Engineer: The target is a Cyanovirin-N domain-containing protein from Fusarium: MTEYDAVEEYYPEDPSLLIRSKINFHLAARDIELLQGHFLRAYVSWDGDWKQVTLDLDLYIGSSSEGRLVWGAKDFSWSCTKIELAKDIHGWCPTLYATSLDSRGRALRSALNLAQCIGIENGTLACSPDVRFEVEPVVNERHAILYFQVRS

The starting nanobody, numbered sequentially, is: QVQLVESGGGSVQAGGSLRLSCAASGQTSSVYIYGWFRQAPGKEREGVAALKVDNGRTYYADSVKGRFTVSLDNAKNTVYLQMNSLKPEDTALYYCAAMTWPSSEPPDPSKYDYWGQGTQVTVSA

Predicted structure:
């Protein structure tokens, strides 16, 4: 199975309907990578061509006093180590992993599913960690997340 | 147990360039962030630039952006500060510092565990 083929088995016929509202960027992106520990780089189809786009995750993601990656904070790439972007072997979503300290100095590893708050808008990556944008995961039989659906 | 030795300071006329070096020794594998700080007479110490070792993330103070570049040679455990287009207000004692756990506040001197003795930079009009 190629990197993009597994996604099509569970999609509705037009995945652009799922990408709207700043979620599910992975459904219409290729070659998703993390550069320099904080730039999300992907290729998206725009005007008939695949174009390289980037999003600086340090603008939207930080670490908390509980030692966790969190949306709505900043500069995770400064406060975290062992930063990795990976895809769940059973699911479809690019997921950010990192190690950070909690308030007691204990190192903790946590994960943040990037498809939850990142979509494609106007031909580029867009992010809104605004909690007013509520979503629910769609999972496969192994309970791995494939994509998100907007509740309202 | 990290030792830091700065070198490369000196006097230069405005518009000139200098390259500072900071040789790190000891338990350098414990360093996550190297920082450059400066202190002019009568002023507080300020963060100038910083570099996160594991991912290359950099920080620059607004007053030096576009003029200064921080870099690291991992093979030599040496941190550099390339200073171009120098101005008289860049005159200061420049310090290298090392932080042994990462922080989202790279210009905060209280987060740095080890300090060099400093090297003087003087920029004449």
């Amino acid at each position: 199975m190629t990197e993009y083929d597994a996604v099509e088995e569970y999609y509705p016929e037009d995945p652009s309907l799922l990408i709207r509202s700043k979620i599910n960027f992975h459904l219409a992106a290729r070659d998703i990578e993390l550069l320099q520990g904080h730039f999300l780089r992907a290729y998206v189809s725009w005007d008939g061509d695949w174009k390289q786009v980037t999003l600086d995750l340090d603008l939207y993601i930080g670490s908390s006093s509980e030692g966790r990656l969190v949306w709505g904070a900043k500069d995770f790439s400064w406060s975290c180590t062992k930063i990795e972007l990976a895809k769940d072997i059973h699911g479809w979503c690019p997921t950010l992993y990192a190690t950070s300290l909690d308030s007691r100095g204990r190192a903790l590893r946590s994960a943040l599913n990037l498809a939850q708050c990142i979509g494609i808008e106007n031909g580029t990556l867009a992010c809104s960690p605004d909690v007013r944008f509520e979503v629910e995961p769609v999972v496969n039989e192994r309970h791995a997340i494939l994509y998100f659906q907007v509740r309202s | 147990q990290v030792q830091l030795v700065e070198s490369g300071g000196g006097s230069v006329q405005a518009g000139g360039s200098l390259r500072l070096s900071c040789a790190a020794s000891g338990q350098t594998s414990s360093v996550y962030i190297y920082g450059w700080f400066r202190q002019a007479p009568g002023k507080e110490r300020e963060g100038v630039a910083a570099l996160k070792v594991d991912n290359g993330r950099t920080y620059y103070a607004d007053s030096v952006k576009g003029r200064f570049t921080v870099s690291l040679d991992n093979a030599k455990n040496t941190v550099y500060l390339q200073m171009n287009s120098l101005k008289p207000e860049d005159t200061a004692l420049y310090y290298c510092a090392a932080m042994t756990w990462p922080s989202s506040e790279p210009p905060d001197p209280s987060k740095y565990d080890y300090w060099g003795q400093g090297t003087q930079v003087t920029v004449s009009a």

Analyst: All structures and binding effects here are computed, not measured.

Engineer: Binder Ile33 rests against target Trp78, which Leu51 and Thr58 only graze. Would binding be better or worse after Ile33 to Leu, Leu51 to Ile and Thr58 to Met?

Analyst: Much worse, by prediction. No reliable binding pose emerges, so the cause is unclear.

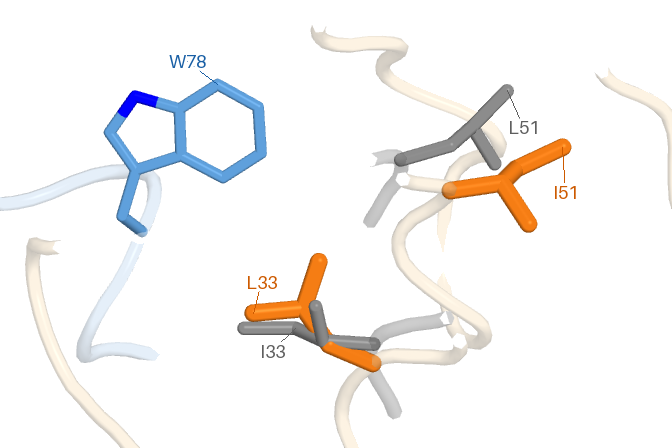
Ile33 to Leu and Leu51 to Ile with target Trp78; old side chains are gray, new ones orange and target residues blue. The close-ups each come from a single predicted structure, whose polar contacts are dashed; a bond that most other predictions lack is treated as absent in the text.

Engineer: In CDR2, Asn55 hydrogen-bonds to target Ser77's backbone, while Thr58 and CDR3's Ser104 make glancing contacts. Would Asn55 to Met, Thr58 to Tyr and Ser104 to Phe disrupt binding?

Analyst: Yes, predicted binding is badly disrupted, with no dependable pose. Methionine cannot donate that hydrogen bond, and the aromatics may crowd the interface.

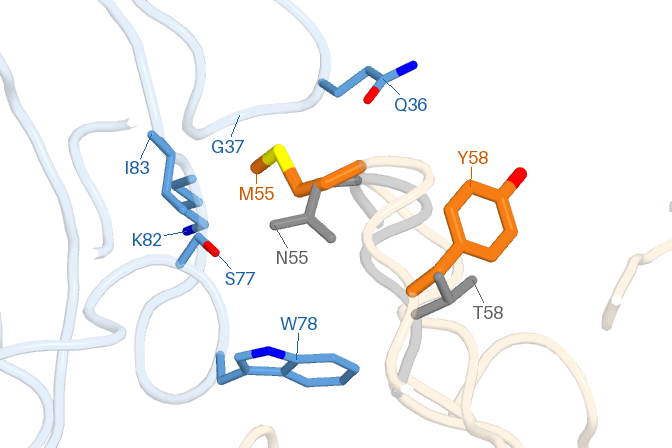
Asn55 to Met and Thr58 to Tyr with target Gln36, Ser77 and Trp78.

Engineer: CDR1's Tyr32 lies against target Thr81, and CDR3's Trp101 against target Leu101. Is Tyr32 to Ile with Trp101 to Arg an upgrade?

Analyst: Yes, a predicted upgrade, and it becomes the current lead. Both keep their partners, so these spots apparently need no aromatic ring, though the contacts don't explain the gain.

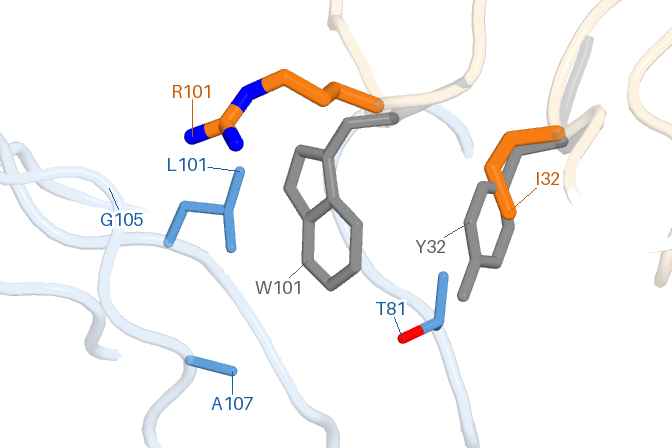
Trp101 to Arg and Tyr32 to Ile with target Thr81 and Leu101.

Engineer: Ile32 meets target Thr81, Pro106 meets target Trp78, and Val53 has no steady partner. Better or worse after Ile32 to Glu, Val53 to Thr and Pro106 to Val?

Analyst: Neither, predicted binding is similar, so the lead stays. Glu32 only brushes Thr81, and other contacts drop out, including binder Ser103's backbone hydrogen bond. Val106 still meets Trp78, suggesting it can replace proline's compact hydrocarbon surface.

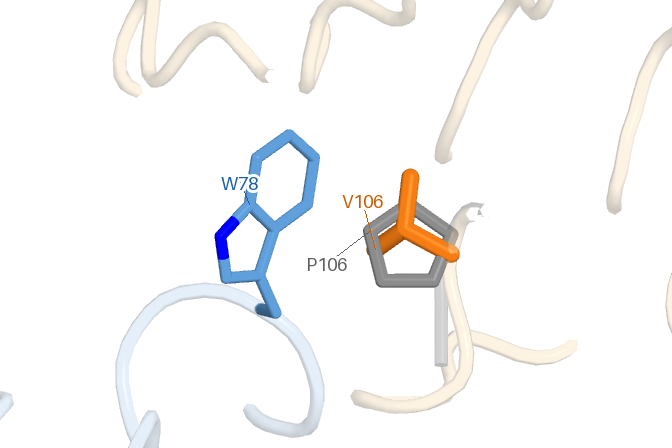
Pro106 to Val with target Trp78.

Engineer: Lys52 hydrogen-bonds to the backbone of target Ser77 and Cys80. Pro102 sits against target Ser79 and Thr81, and Pro106 against Trp78. Would Lys52 to Phe, Pro102 to Ile and Pro106 to Ile disrupt binding?

Analyst: Yes, severely in the prediction, leaving no credible pose. Phenylalanine cannot donate hydrogen bonds to backbone carbonyls, and losing two prolines may loosen CDR3.

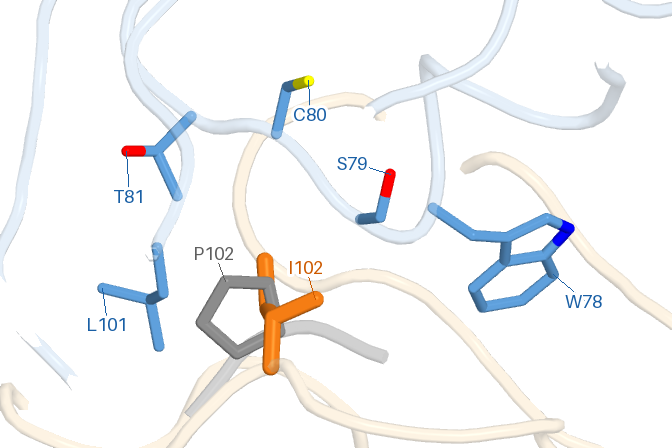
Pro102 to Ile, overlaid on the earlier pose, with target Ser79, Cys80 and Thr81.

Engineer: Arg57 forms salt bridges with target Asp58 and Asp75 and contacts His38, Ser77 and Trp78. Ser103 bonds backbone to backbone with Trp78. Is Arg57 to Phe with Ser103 to Thr an upgrade?

Analyst: No, a large predicted downgrade, without a settled pose. A rigid ring may fit this acidic patch poorly, or threonine's branch may crowd the backbone pairing.

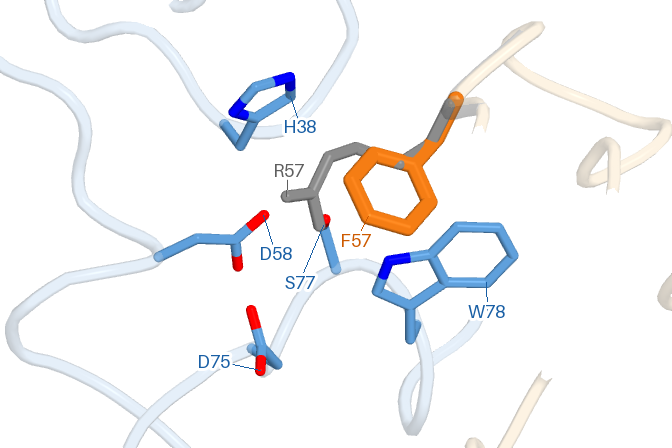
Arg57 to Phe, overlaid on the earlier pose, with target His38, Asp58 and Asp75.

Engineer: Tyr59 leans on target Trp78, Pro102 meets Ser79 and Thr81, and Ser104 skims Trp78 and Ser79. Better or worse after Tyr59 to Lys, Pro102 to Asn and Ser104 to Asp?

Analyst: Far worse, by prediction, with no trustworthy pose. Losing proline's packing could matter, as could bringing an acid near target Asp75.

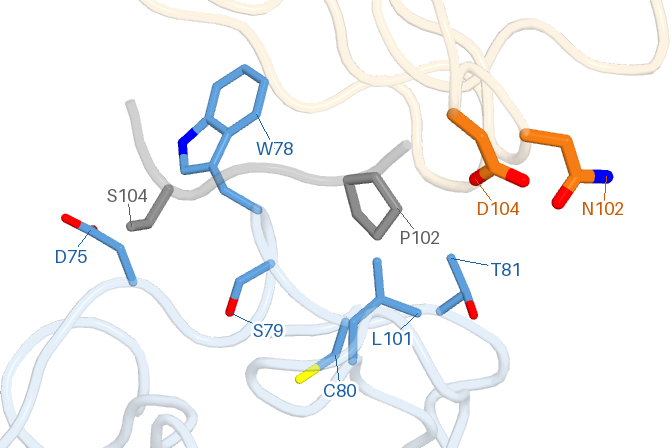
Pro102 to Asn and Ser104 to Asp, overlaid on the earlier pose, with target Asp75, Ser79 and Thr81.

Engineer: Ile32 touches target Thr81, Arg57 pairs with both target aspartates, and Arg101 meets target Leu101. Would Ile32 to Ser, Arg57 to Leu and Arg101 to Phe disrupt binding?

Analyst: No, predicted binding looks undisturbed, and the lead stays. Ser32 loses contact, and Leu57 gives up the salt bridges but nestles against target His38, Ser77 and Trp78. Phe101 spreads across target Thr81, Thr99, Ser100, Leu101 and Ala107, perhaps compensating.

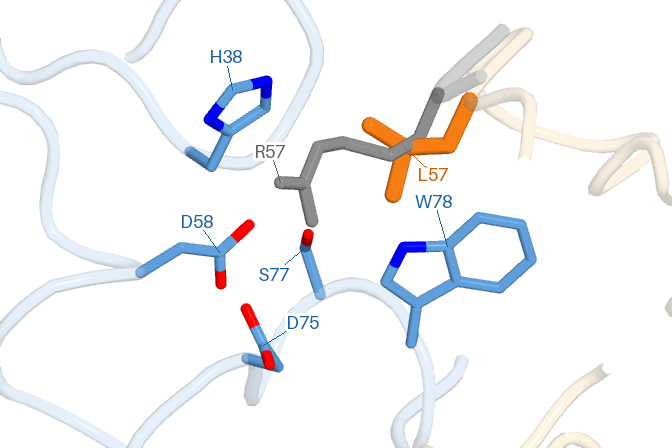
Arg57 to Leu with target His38, Asp58, Asp75, Ser77 and Trp78.

Engineer: Leu51 and Ser104 graze target Trp78, while Pro106 sits against it. Is Leu51 to Asp, Ser104 to Thr and Pro106 to Val an upgrade?

Analyst: Yes, a predicted upgrade, and all three enter the current lead. Asp51 has no steady contact, Val106 keeps Trp78, and Thr104 reaches target Asp75. That added packing may help, although Arg57's bridge to Asp75, Pro102's contact with Thr81 and Ser103's backbone bond disappear.

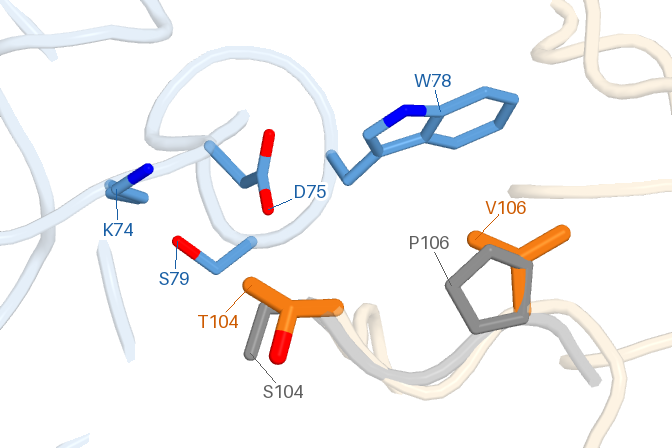
Ser104 to Thr and Pro106 to Val with target Asp75 and Trp78.

Engineer: Asp54 skirts target Cys80 to Lys82, Asn55 bonds to Ser77, and Arg101 now just brushes target Leu101. Better or worse after Asp54 to Ser, Asn55 to Met and Arg101 to Asn?

Analyst: Much worse, the prediction says. Ser54 and Asn101 make no steady contact. Met55 trades the hydrogen bond for contact with target Gln36, Gly37 and Ile83, and Lys52 stops packing against Ser77. Methionine's bulk may unsettle CDR2.

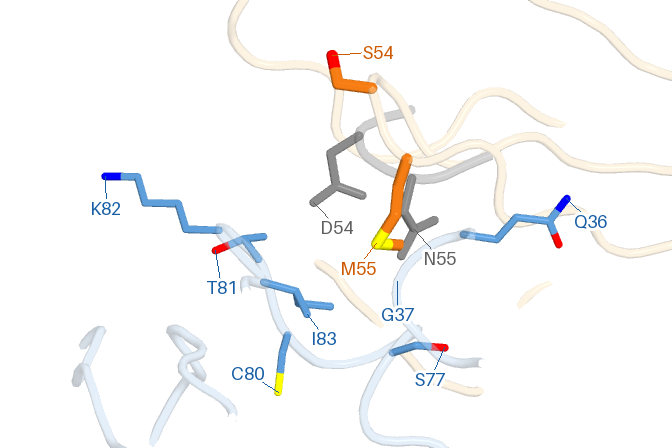
Asn55 to Met and Asp54 to Ser with target Gln36, Gly37, Ser77 and Ile83.

Engineer: Arg57 bonds to target His38, Ser77 and Asp58. Thr58 grazes Trp78, and Val106 rests on it. Would Arg57 to Thr, Thr58 to Leu and Val106 to Ala disrupt binding?

Analyst: Yes, heavily, with no convincing pose predicted. Shortening positions 57 and 106 plausibly removes packing around Trp78.

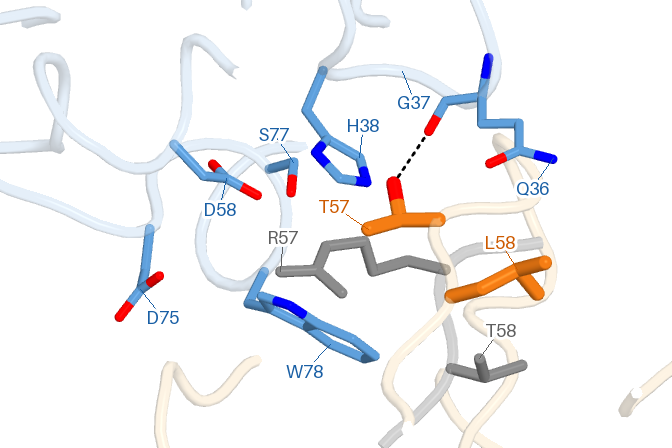
Arg57 to Thr and Thr58 to Leu with target His38, Asp58 and Trp78.

Engineer: Asp54 lies lightly by target Lys82, Arg57 bridges to Asp58, and Ser103 now skims Trp78 and Ser79. Is Asp54 to Tyr, Arg57 to Trp and Ser103 to Ile an upgrade?

Analyst: No, a steep predicted downgrade, with no clear pose. Three bulkier side chains may not fit.

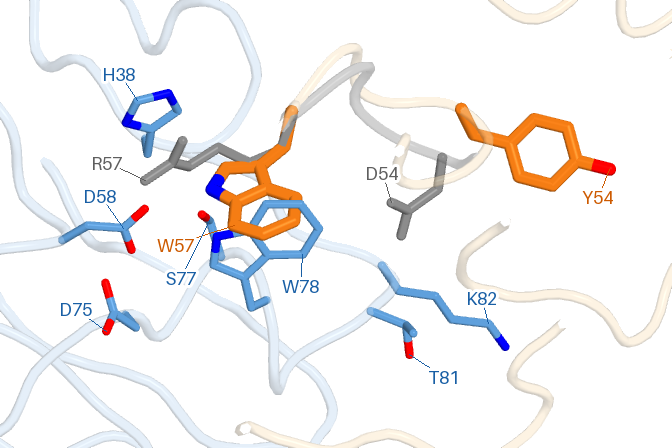
Arg57 to Trp and Asp54 to Tyr, overlaid on the earlier pose, with target His38, Asp58 and Lys82.

Engineer: Lys52 bonds to the target backbone at Ser77 and Cys80, and Tyr59 flanks Trp78. Better or worse after Lys52 to Leu and Tyr59 to His?

Analyst: Far worse in the model, which finds no firm pose. Losing lysine's amine is a likely cause, though histidine may contribute.

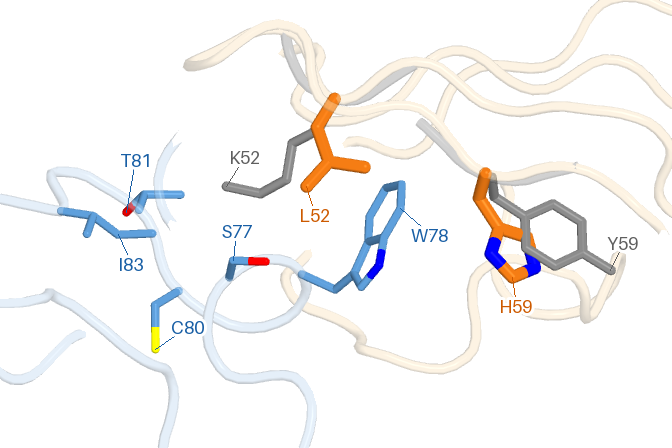
Lys52 to Leu and Tyr59 to His, overlaid on the earlier pose, with target Ser77, Trp78 and Cys80.

Engineer: Asn55 bonds to target Ser77, and Tyr59 leans on Trp78. Would Asn55 to Ser and Tyr59 to Arg disrupt binding?

Analyst: No, predicted binding is about level, so the lead stays. Ser55 loses the bond and only brushes target Gln36, while Ser103's backbone bond and Pro102's Thr81 contact return. Arg59 keeps Trp78, perhaps because its flat guanidinium can substitute for a ring.

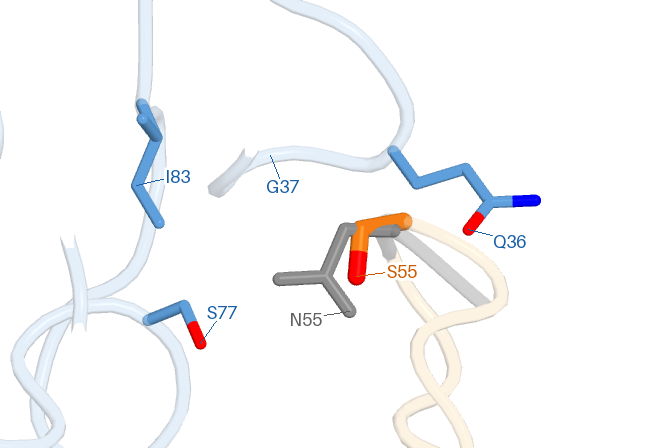
Asn55 to Ser with target Gln36 and Ser77.

Engineer: Arg57 hydrogen-bonds to target His38 and Ser77 and pairs with Asp58, while Thr58 grazes Trp78. Is Arg57 to Lys with Thr58 to Trp an upgrade?

Analyst: No, a large predicted downgrade. Lys57 keeps the salt bridge and packing but loses both hydrogen bonds, and Trp58 hardly reaches target Gln36 and Trp78. Since leucine was tolerated at 57 in another combination, tryptophan's bulk is also suspect.

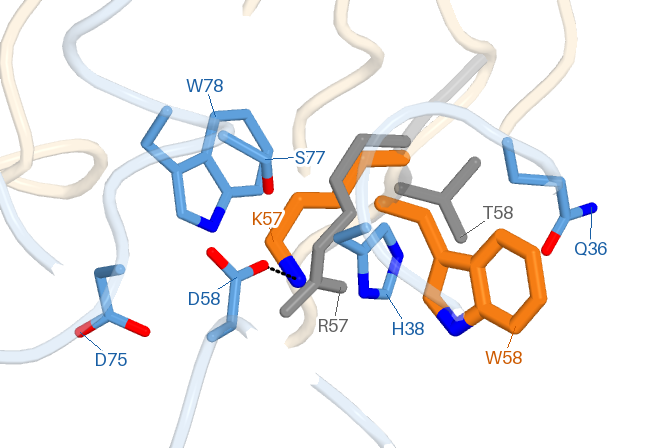
Arg57 to Lys and Thr58 to Trp with target His38, Asp58, Ser77 and Trp78.

Engineer: Ile32 meets target Thr81, Thr58 skims Trp78, and Val106 rests against it. Better or worse after Ile32 to Leu, Thr58 to Ile and Val106 to Ser?

Analyst: Much worse, by prediction, with no reliable pose. Small, polar serine probably covers the tryptophan poorly, and Thr58 is again replaced.

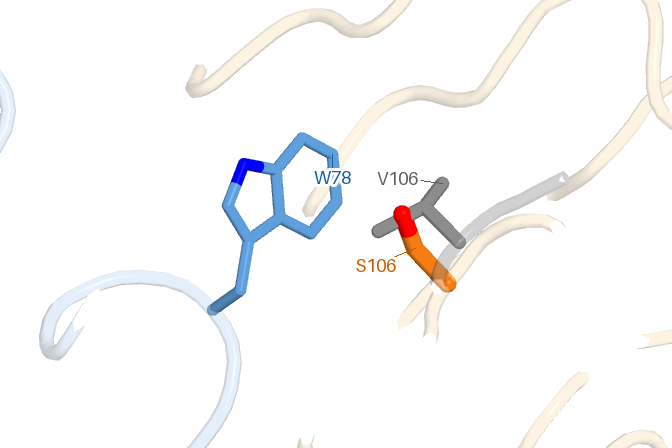
Val106 to Ser with target Trp78.

Engineer: CDR1's Ser29 and CDR3's Thr100 and Pro107 have no steady target contact. Would Ser29 to Phe, Thr100 to Gly and Pro107 to Thr disrupt binding?

Analyst: No, predicted binding improves, making this the current lead. None gains a steady contact itself, but binder Ala50 now meets target Trp78, Pro102 regains Thr81, and Ser103's backbone bond returns. The loops may settle into a better fit.

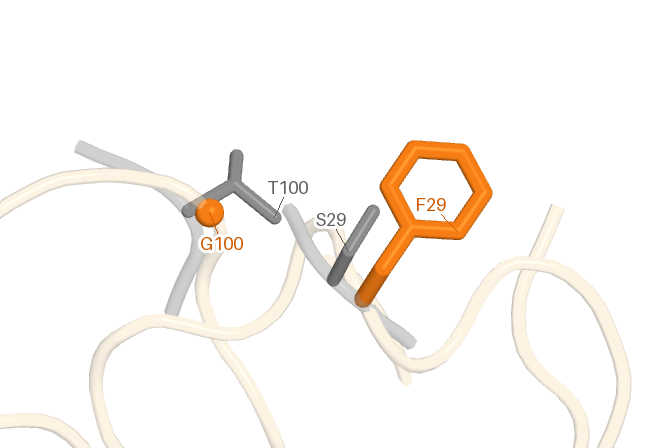
Ser29 to Phe and Thr100 to Gly, with no target residue close enough to draw.

Engineer: Ser103 bonds to target Trp78's backbone, Thr104 touches Asp75, and Asp113 has no steady partner. Is Ser103 to Gly, Thr104 to Asp and Asp113 to Lys an upgrade?

Analyst: No, a major predicted downgrade. Gly103 keeps the bond and Lys113 stays clear, but Ala50 loses Trp78. Asp104 meets Trp78 while sitting close to target Asp75, so repulsion between the acids is a likely cause.

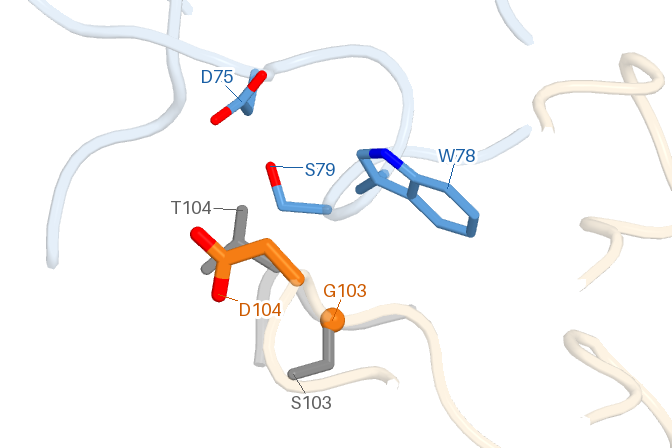
Thr104 to Asp and Ser103 to Gly with target Asp75 and Trp78.

Engineer: Which design comes out best?

Analyst: The one combining Ser29 to Phe, Tyr32 to Ile, Leu51 to Asp, Thr100 to Gly, Trp101 to Arg, Ser104 to Thr, Pro106 to Val and Pro107 to Thr. It is predicted to bind far better than the start, with moderate confidence in its interface: QVQLVESGGGSVQAGGSLRLSCAASGQTFSVIIYGWFRQAPGKEREGVAADKVDNGRTYYADSVKGRFTVSLDNAKNTVYLQMNSLKPEDTALYYCAAMGRPSTEVTDPSKYDYWGQGTQVTVSA

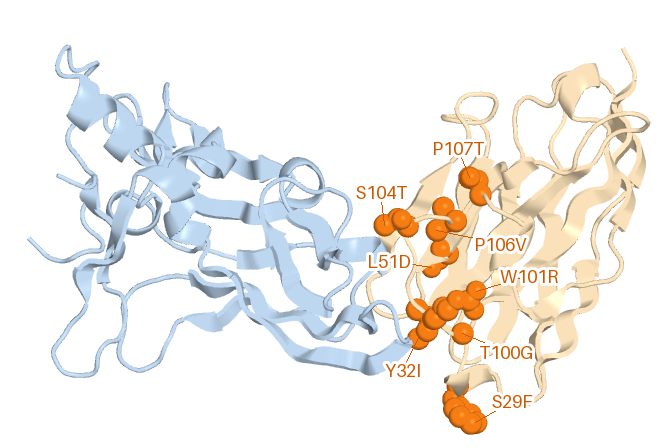
The final complex, target pale blue and binder pale orange, with side chains that differ from the start as orange spheres.

Engineer: What does this target want from a binder?

Analyst: The predictions favor surrounding the target's helical Trp78 with binder Ile33, Ala50, Tyr59 and Val106, alongside Ser103's backbone bond. They favor Lys52 and Asn55 as donors to the target backbone, Arg57 at target His38 and Asp58, Pro102 against Ser79 to Thr81, and neutral threonine at 104 beside Asp75. Ser55, Leu57 and Arg59 are tolerated in some combinations, and positions 32 and 101 accept varied side chains.

The changes come in groups, so individual blame is uncertain. Still, the predictions argue against replacing binder Lys52, Thr58, Pro102 or Ser103, and against methionine at 55, aromatics at 57, an acid at 104, or anything smaller than valine or proline at 106.